Cys101 is the residue to find first on this target. In peptide deformylases, a cysteine and two histidines hold the catalytic metal, and here Cys101 sits on a loop close to His143 and His147. The target is peptide deformylase from an unclassified Wolbachia, and the binder is a 75-residue minibinder. Every structure and every outcome described below was computed, and none was measured at the bench.

Target sequence: MPKLPIVIAPDERLVTRASEITEITDKIKELVNNMFETVEYADGFGLASVQIGVLKRVFVTRIPQEYQDEEPQYQSIGSFCMINPEITELSEEQVVLTEGCLSIPEQSHEIKRPKYLTVKYKDLDNVEQMMKASGWLARCIQHELDHLNGILYIRHLSKLKYDMAMKKAQKIKKQYE

In the starting model, the binder's C-terminal tail, residues 70 to 75, lay along target residues Phe45, Gly100 and Trp136. Its third helix faced Glu106, and its fourth reached Tyr41, Asp43 and Glu66. This was the first parent. A candidate replaced the parent only if it ranked better.

Starting binder: MSRERLLEIQEGFVADAENEGTRRAVIAAFGSFRDNPDERSALLSRLMRPPRLRERTKALKRALSRDAGEPLAFL

Predicted starting complex, target first:
Amino acid sequence: MPKLPIVIAPDERLVTRASEITEITDKIKELVNNMFETVEYADGFGLASVQIGVLKRVFVTRIPQEYQDEEPQYQSIGSFCMINPEITELSEEQVVLTEGCLSIPEQSHEIKRPKYLTVKYKDLDNVEQMMKASGWLARCIQHELDHLNGILYIRHLSKLKYDMAMKKAQKIKKQYE
Amino acid sequence: MSRERLLEIQEGFVADAENEGTRRAVIAAFGSFRDNPDERSALLSRLMRPPRLRERTKALKRALSRDAGEPLAFL
């Protein structure tokens, strides 16, 4: 019973800013364990807590080892829990990658974002961490932080494409009900 | 991935479908994908729903990602 139902767009929780975590309690640790199990079950690269209906500032990553890039100064893979994450640096260089989202099933879109970043966050032991990321890990961190800010990735599309994607999402959501 | 190989993969999914409803959903998903190969997200999303098909769907996801030259990343 560790997995939770994934919130499907459109849903107000997906466009609401999540609240900071002021104390890492046993309930937060249990939530994070559930998030890791949920994202593994769904075969996802990441999951923000808002996607399971918990509006707290935490996400998890799960970038499999085969996606390791050749950037030794950066982290490009791994399973991380990031509490109260803050991107402190973004590269000027951008890259286009095809993104999907567990909360927007049956869709994918090309999204341009910064290629490299530095993120500051708390881990489950309440230790401040600083990480330089590249590759799919950098892409995932940006995508999941957007979730915590109430921003779906399709918001990066043109206004016309965004409206079409949301209409499609609403239609697909009804099929899942 | 060749059309013939995709049909062989579909047969494996059909054989593992637990009931007639799942079997029909598998056939429909693969049919839609053959008509619209660019919609691999739709195929994979639909095939992940039945619990008994998840490992086959993960394997298909990796095969389609290799064929396309990029992962299908659910972030």

## Candidate 1: Ser45, Ala73 and Phe74

The mutations were Ser45→Val/Ala73→Ile/Phe74→Tyr. In the parent, Ser45 on helix 3 hydrogen-bonded to the backbone of target Glu106. In the tail, Ala73 packed on Phe45 and Trp136, while Phe74 packed on Gly100 and Leu102. For this trio, the model expected binding to fall, and by a large margin. It could not place the variant with confidence, so there are no new contacts to read. Valine cannot make serine's hydrogen bond, which may have contributed. The parent stayed.

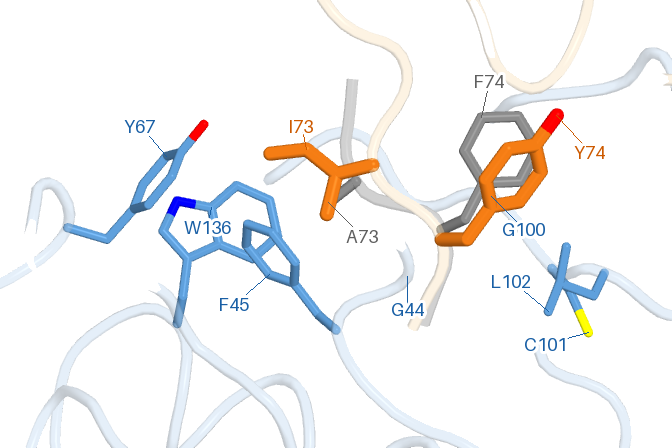
Binder mutations Phe74→Tyr and Ala73→Ile near target Phe45, Gly100, Leu102 and Trp136, with the old side chains gray, the new ones orange and the target's residues blue. Dashes in these pictures mark polar contacts in a single prediction; some don't hold up in repeat predictions, and the text doesn't count them.

## Candidate 2: Glu70, Phe74 and Leu75

Next came Glu70→Arg/Phe74→Gly/Leu75→Phe. Glu70 had hydrogen-bonded to target Thr98, Phe74 had packed on Gly100 and Leu102, and Leu75, the last residue, had packed among Phe45, Trp136, Cys140 and His143. Scored computationally, the variant earned a verdict of strongly detrimental, and its docking was too uncertain to interpret. Glycine has no side chain to replace the phenylalanine ring, a likely part of the loss. The parent was kept.

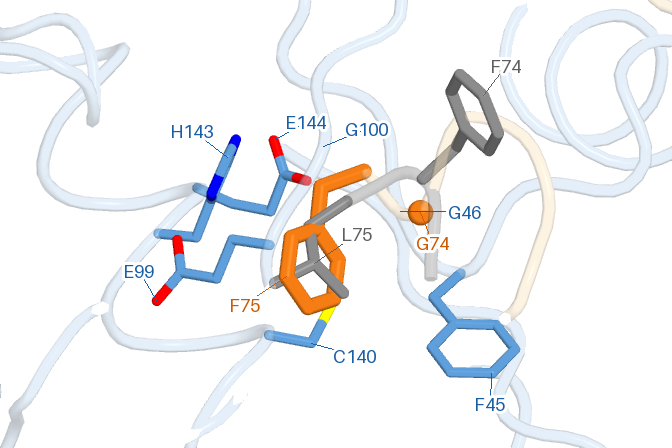
Binder mutations Leu75→Phe and Phe74→Gly near target Phe45, Glu99, Gly100, Cys140 and His143.

## Candidate 3: Glu39 and Phe74

Here the mutations were Glu39→Arg/Phe74→Lys. Glu39, in a loop, had no steady contact with the target; Phe74 had its usual packing on Gly100 and Leu102. For the variant, the predicted binding affinity declined sharply, with no trustworthy pose. Since Glu39 had little to lose, suspicion falls on Phe74, where a charged lysine probably suits the space poorly. The parent was unchanged.

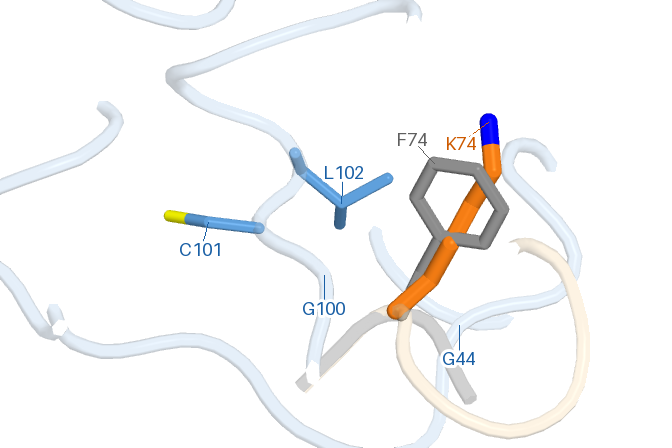
Binder mutation Phe74→Lys near target Gly44, Gly100, Cys101 and Leu102.

## Candidate 4: Leu6, Leu72 and Leu75

This candidate carried Leu6→Thr/Leu72→Ile/Leu75→Phe. Leu6 on helix 1 had no steady target contact, and Leu72 was only marginally near Ser108. Leu75 packed on Phe45, Glu99, Trp136, Arg139, Cys140 and His143. The model listed the trio's effect on binding as favorable, a plain gain. Phe75 kept all of that packing, and its backbone now also hydrogen-bonded to Gln51 and Leu102. An aromatic ring probably suits this largely nonpolar spot, though the three mutations were never separated. All three passed into the new parent.

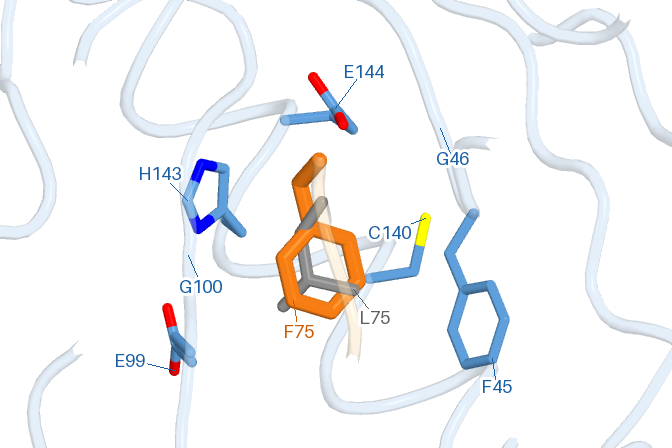
Binder mutation Leu75→Phe near target Phe45, Glu99, Gly100, Cys140 and His143.

## Candidate 5: Lys58, Ala73 and Phe75

The mutations were Lys58→His/Ala73→His/Phe75→Tyr. Lys58 on helix 4 had packed on target Asp43, Ala73 on Phe45 and Trp136, and Phe75 in the pocket just described. For this combination, the model expected binding to fall steeply, and it settled on no reliable pose. Histidine is much larger than alanine and may have crowded position 73. The parent remained.

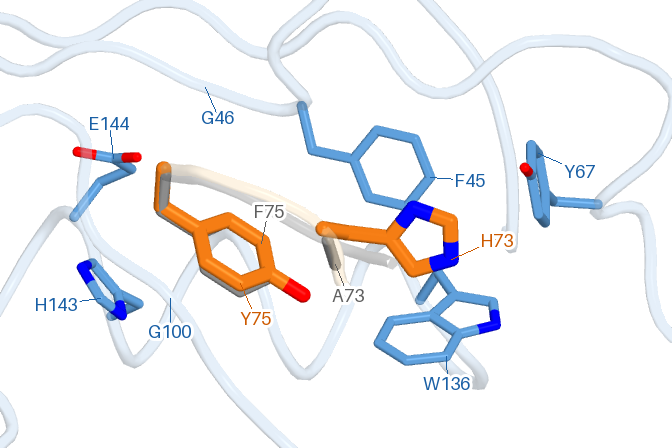
Binder mutations Phe75→Tyr and Ala73→His near target Phe45, Gly100, Trp136 and His143.

## Candidate 6: Arg5, Ser41 and Lys61

Arg5→Thr/Ser41→Ala/Lys61→Arg were tried together. Arg5 touched nothing on the target. Ser41 packed on Glu106 and Gln107 and hydrogen-bonded to Ser108, while Lys61 formed a salt bridge with Asp43 and hydrogen-bonded to its backbone. Scored by the model, the variant's verdict was inconsequential. Ala41 kept only the packing on Gln107, but Arg61 held the salt bridge, as its positive charge would allow. Ser45 gained packing on Pro105, while Arg49 lost a hydrogen bond to the backbone of Gln175. The mutations were not carried forward.

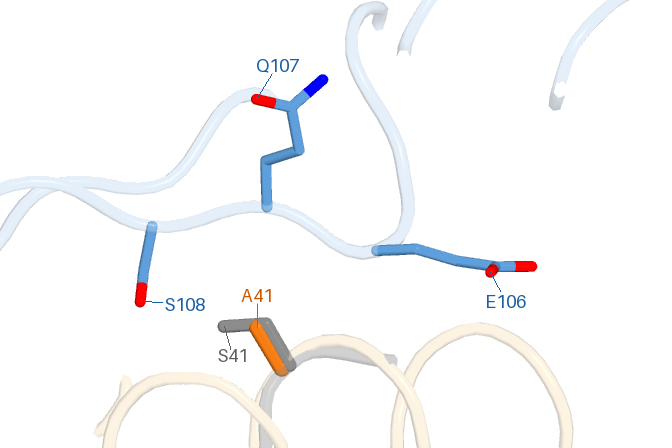
Binder mutation Ser41→Ala near target Glu106, Gln107 and Ser108.

## Candidate 7: Arg46, Arg54 and Phe74

This time the mutations were Arg46→Lys/Arg54→Lys/Phe74→Tyr. Arg46 had a salt bridge with target Glu106, Arg54 packed on Tyr41 and hydrogen-bonded to its backbone, and Phe74 packed on Gly100 and Leu102. The variant's predicted affinity declined by a wide margin. The binder shifted, and neither lysine kept a steady contact, although Tyr74 retained every contact of the phenylalanine. Lysine keeps arginine's charge but not its broad, flat end group, which may matter here. The parent stood.

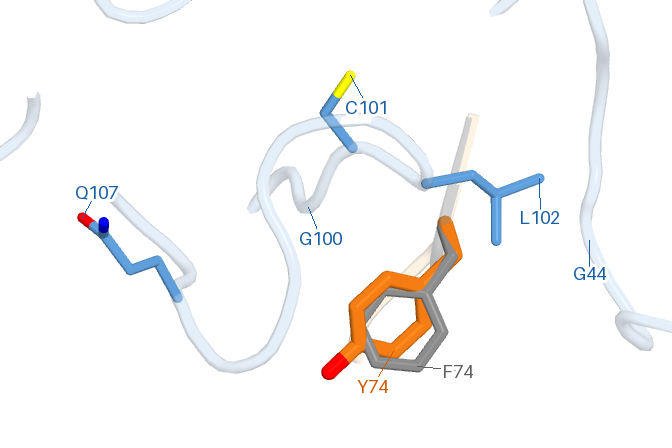
Binder mutation Phe74→Tyr near target Gly44, Gly100, Cys101 and Leu102.

## Candidate 8: Ser45, Pro71 and Ala73

Ser45→Phe/Pro71→Val/Ala73→Tyr followed. Ser45 hydrogen-bonded to the backbone of Glu106, Pro71 packed on Phe45, Tyr67 and Trp136, and Ala73 packed on Phe45 and Trp136 while pairing backbone to backbone with Gly100. The model listed the effect on binding as unfavorable, and heavily so. Val71 matched the proline's contacts and Phe45 packed more widely, on Leu102, Pro105 and Glu106. Tyr73, however, lost both Trp136 and the Gly100 pairing, perhaps because it is too bulky. The parent was retained.

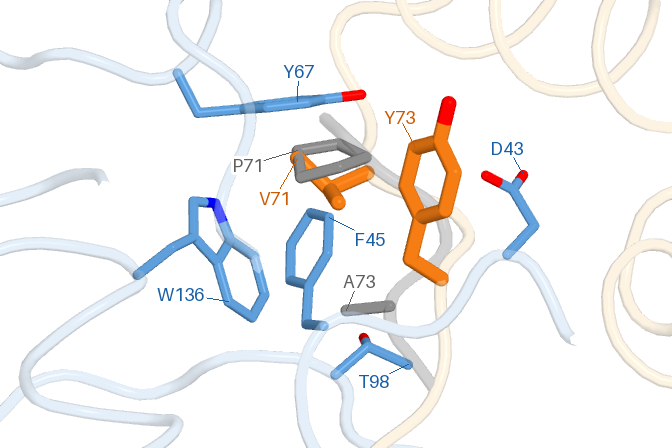
Binder mutations Ala73→Tyr and Pro71→Val near target Phe45, Tyr67 and Trp136.

## Candidate 9: Gln10, Ser41 and Lys61

Gln10→Glu/Ser41→Ala/Lys61→Arg brought back two mutations from candidate 6, now with Gln10, a helix 1 residue that touched nothing on the target. Ser41 again started with its contacts to Glu106, Gln107 and Ser108, and Lys61 with those to Asp43. For this version, the model expected binding to rise, a plain improvement. Arg61 kept the salt bridge and packed on Asp43, and Ala41 kept Gln107. The contacts do not explain why this trio outranked the earlier one, since Glu10 touched nothing either. All three joined the parent.

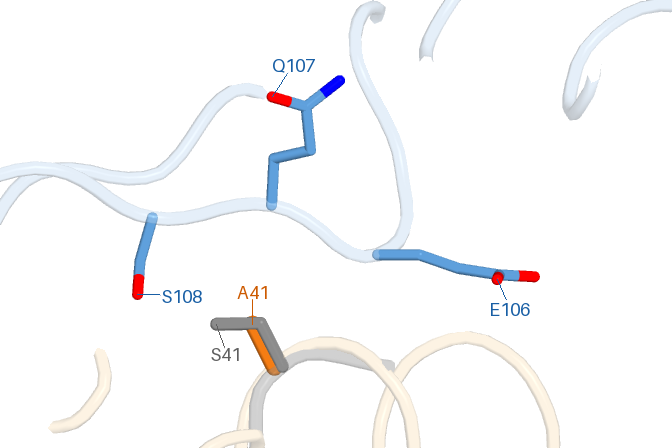
Binder mutation Ser41→Ala near target Glu106, Gln107 and Ser108.

## Candidate 10: Ala42, Arg54 and Glu70

The mutations were Ala42→Leu/Arg54→Ser/Glu70→Asn. Ala42 on helix 3 packed on Glu106, Arg54 on Tyr41, and Glu70 hydrogen-bonded to Thr98. Scored in the model, the variant was judged severely detrimental, without a dependable pose. Serine is probably too short to replace arginine's packing on Tyr41. Nothing was carried forward.

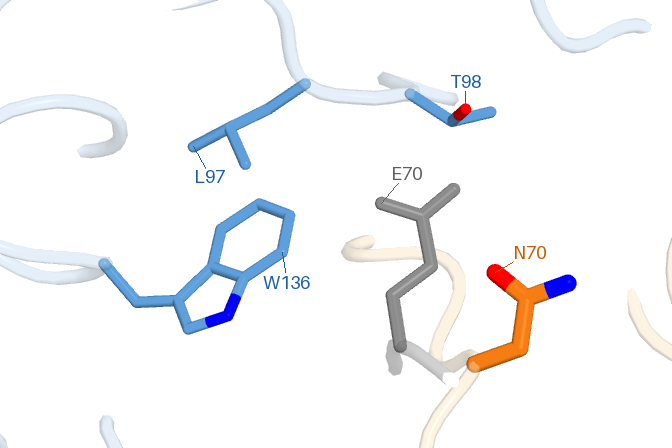
Binder mutation Glu70→Asn near target Leu97, Thr98 and Trp136.

## Candidate 11: Met48, Arg61 and Glu70

Met48→Gln/Arg61→Glu/Glu70→Ser came next. Met48 packed on target Ala42, Arg61 bridged to Asp43, and Glu70 hydrogen-bonded to Thr98. The predicted binding affinity declined greatly, and the interface could not be resolved. Glu61 would set a negative charge against Asp43, where repulsion is the likely result. The parent held its place.

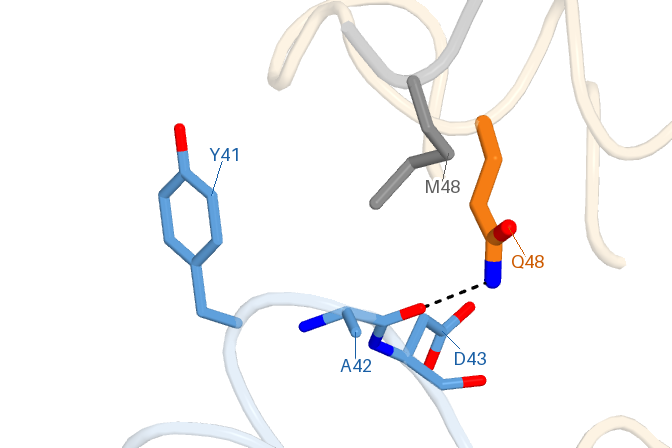
Binder mutation Met48→Gln near target Tyr41, Ala42 and Asp43.

## Candidate 12: Pro50 and Phe75

Pro50→His/Phe75→Met were paired. Pro50, in a loop, had no steady contact, while Phe75 packed on Phe45, Glu99, Trp136, Arg139, Cys140 and His143. The model listed the pair's effect on binding as favorable, again a plain gain. Met75 gave up Trp136 and Arg139 but kept the other packing and all its backbone hydrogen bonds; elsewhere, Met48 lost Ala42. Methionine is flexible and nonpolar, which may suit the pocket, though His50 could also have contributed. Both mutations entered the parent.

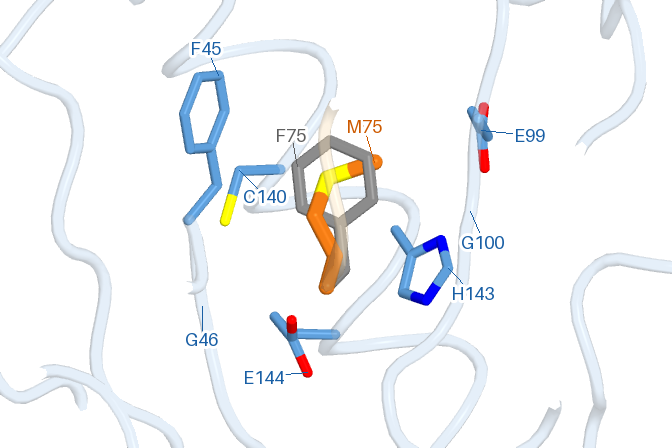
Binder mutation Phe75→Met near target Phe45, Glu99, Gly100, Cys140 and His143.

## Candidate 13: Arg46 and Phe74

The mutations were Arg46→Tyr/Phe74→His. Arg46 had its salt bridge with Glu106, and Phe74 its packing on Gly100 and Leu102. For this pair, the model expected binding to fall far below the parent's, and no pose was convincing. Tyrosine lacks the positive charge needed to pair with Glu106, a probable cost. The parent carried on.

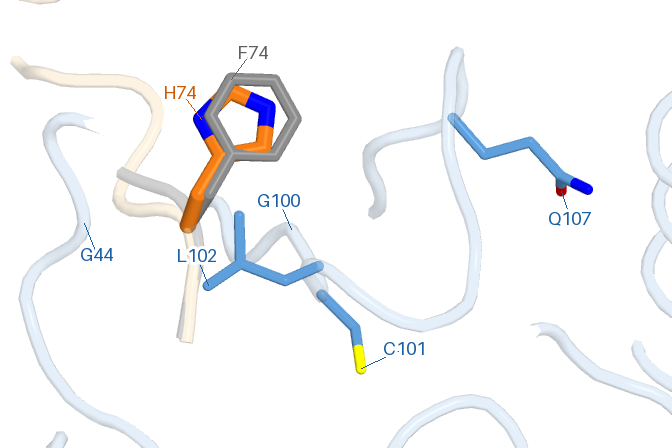
Binder mutation Phe74→His near target Gly44, Gly100, Cys101 and Leu102.

## Candidate 14: Pro51 and Arg54

Pro51→Phe/Arg54→Leu changed the start of helix 4. Pro51 was barely within reach of Tyr41, on which Arg54 packed. Scored computationally, the variant was markedly detrimental. Phe51 did pack on Tyr41, and Leu54 on Tyr41 and Ile6, but the binder moved. Ala41, Ala42 and Ser45 lost packing on Gln107, Glu106 and Pro105 respectively. The added nonpolar bulk may have favored this other placement. The parent was not replaced.

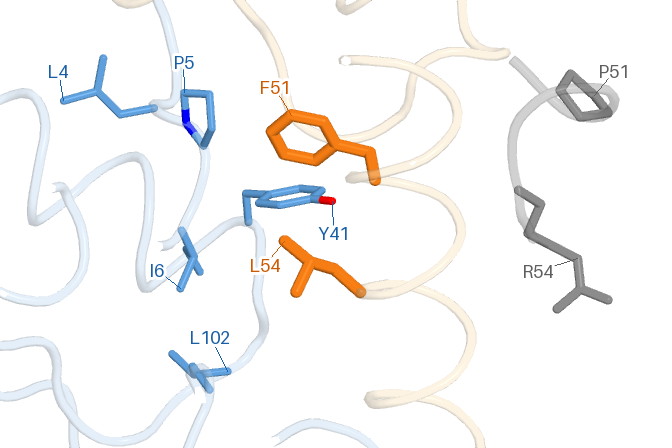
Binder mutations Arg54→Leu and Pro51→Phe near target Pro5, Ile6 and Tyr41, with the old binder laid onto the new pose.

## Candidate 15: Ala41, Ser45 and Ala73

Here Ala41→Gln/Ser45→Val/Ala73→Lys were combined. Ala41 packed on Gln107, Ser45 hydrogen-bonded to the backbone of Glu106, and Ala73 packed on Phe45 and Trp136. The predicted affinity declined drastically, and the model committed to no pose. A long, charged lysine is an unlikely fit where a small alanine had packed. The parent was kept.

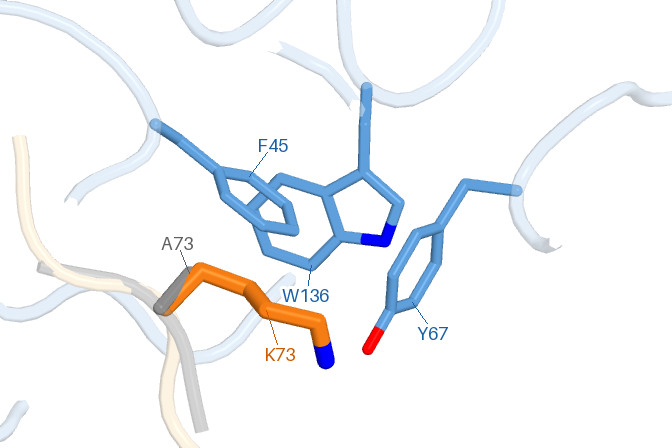
Binder mutation Ala73→Lys near target Phe45, Tyr67 and Trp136.

## Candidate 16: Arg49, Arg54 and Met75

The mutations were Arg49→Leu/Arg54→Tyr/Met75→Ile. Arg49 hydrogen-bonded to the backbone of Gln175 and packed on Tyr176, Arg54 packed on Tyr41, and Met75 on Phe45, Glu99, Cys140 and His143. The model listed the effect on binding as strongly unfavorable, and the placement was unclear. Leucine cannot make Arg49's hydrogen bond, one possible reason. The parent was unaltered.

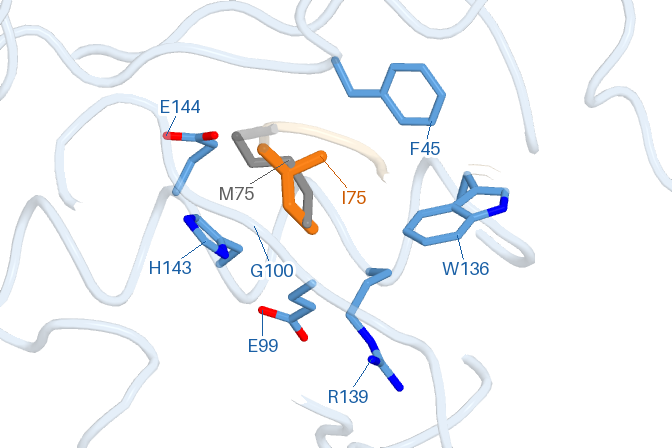
Binder mutation Met75→Ile near target Phe45, Glu99, Trp136 and His143.

## Candidate 17: Ser45, Arg49 and Met75

Ser45→Asn/Arg49→Met/Met75→Arg touched three contact positions: Ser45 at Glu106 and Pro105, Arg49 at Gln175 and Tyr176, and Met75 in its pocket. For this trio, the model expected binding to fall heavily, with no pose it could support. A charged arginine probably sits badly where nonpolar side chains had packed. The parent survived.

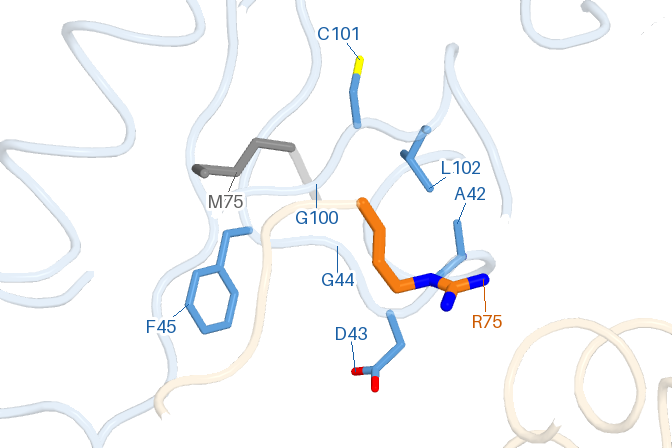
Binder mutation Met75→Arg near target Phe45, Gly100, Cys101 and Leu102.

## What this target wants from a binder

The best design overall was therefore candidate 12, which carries the mutations accumulated from candidates 4, 9 and 12. It was predicted to bind far better than the starting design, with a confidently modelled interface.

Final binder: MSRERTLEIEEGFVADAENEGTRRAVIAAFGSFRDNPDERAALLSRLMRHPRLRERTKALRRALSRDAGEPIAFM

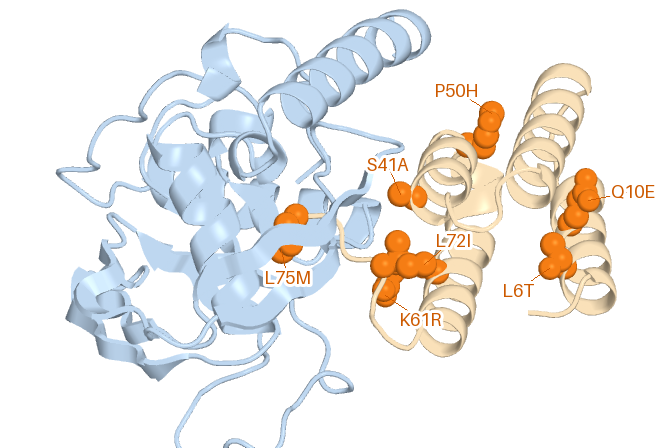
The whole final complex, with the target pale blue, the binder pale orange and the side chains that differ from the start shown as orange spheres.

The predictions favor a nonpolar C-terminal tail. Position 75 accepted leucine, phenylalanine and methionine; tyrosine, isoleucine and arginine appeared only in losing combinations. Phenylalanine is the safest choice at 74, since tyrosine, glycine, lysine and histidine all came with large losses, even where tyrosine kept the contacts. Position 73 is best left as alanine: every larger replacement accompanied a loss. Glu70, facing Thr98, is also best kept.

On the helices, the predictions favor Ser45 and Arg46 at Glu106, Arg49 at Gln175 and Tyr176, and Arg54 at Tyr41. Position 61 wants a positive charge opposite Asp43, and either lysine or arginine served. Position 41 tolerated alanine in place of serine.

What to avoid is bulk at 73, charge at 74 or 75, and a negative charge facing Asp43. Most of these mutations were tested in groups, so each preference is a lead to test singly.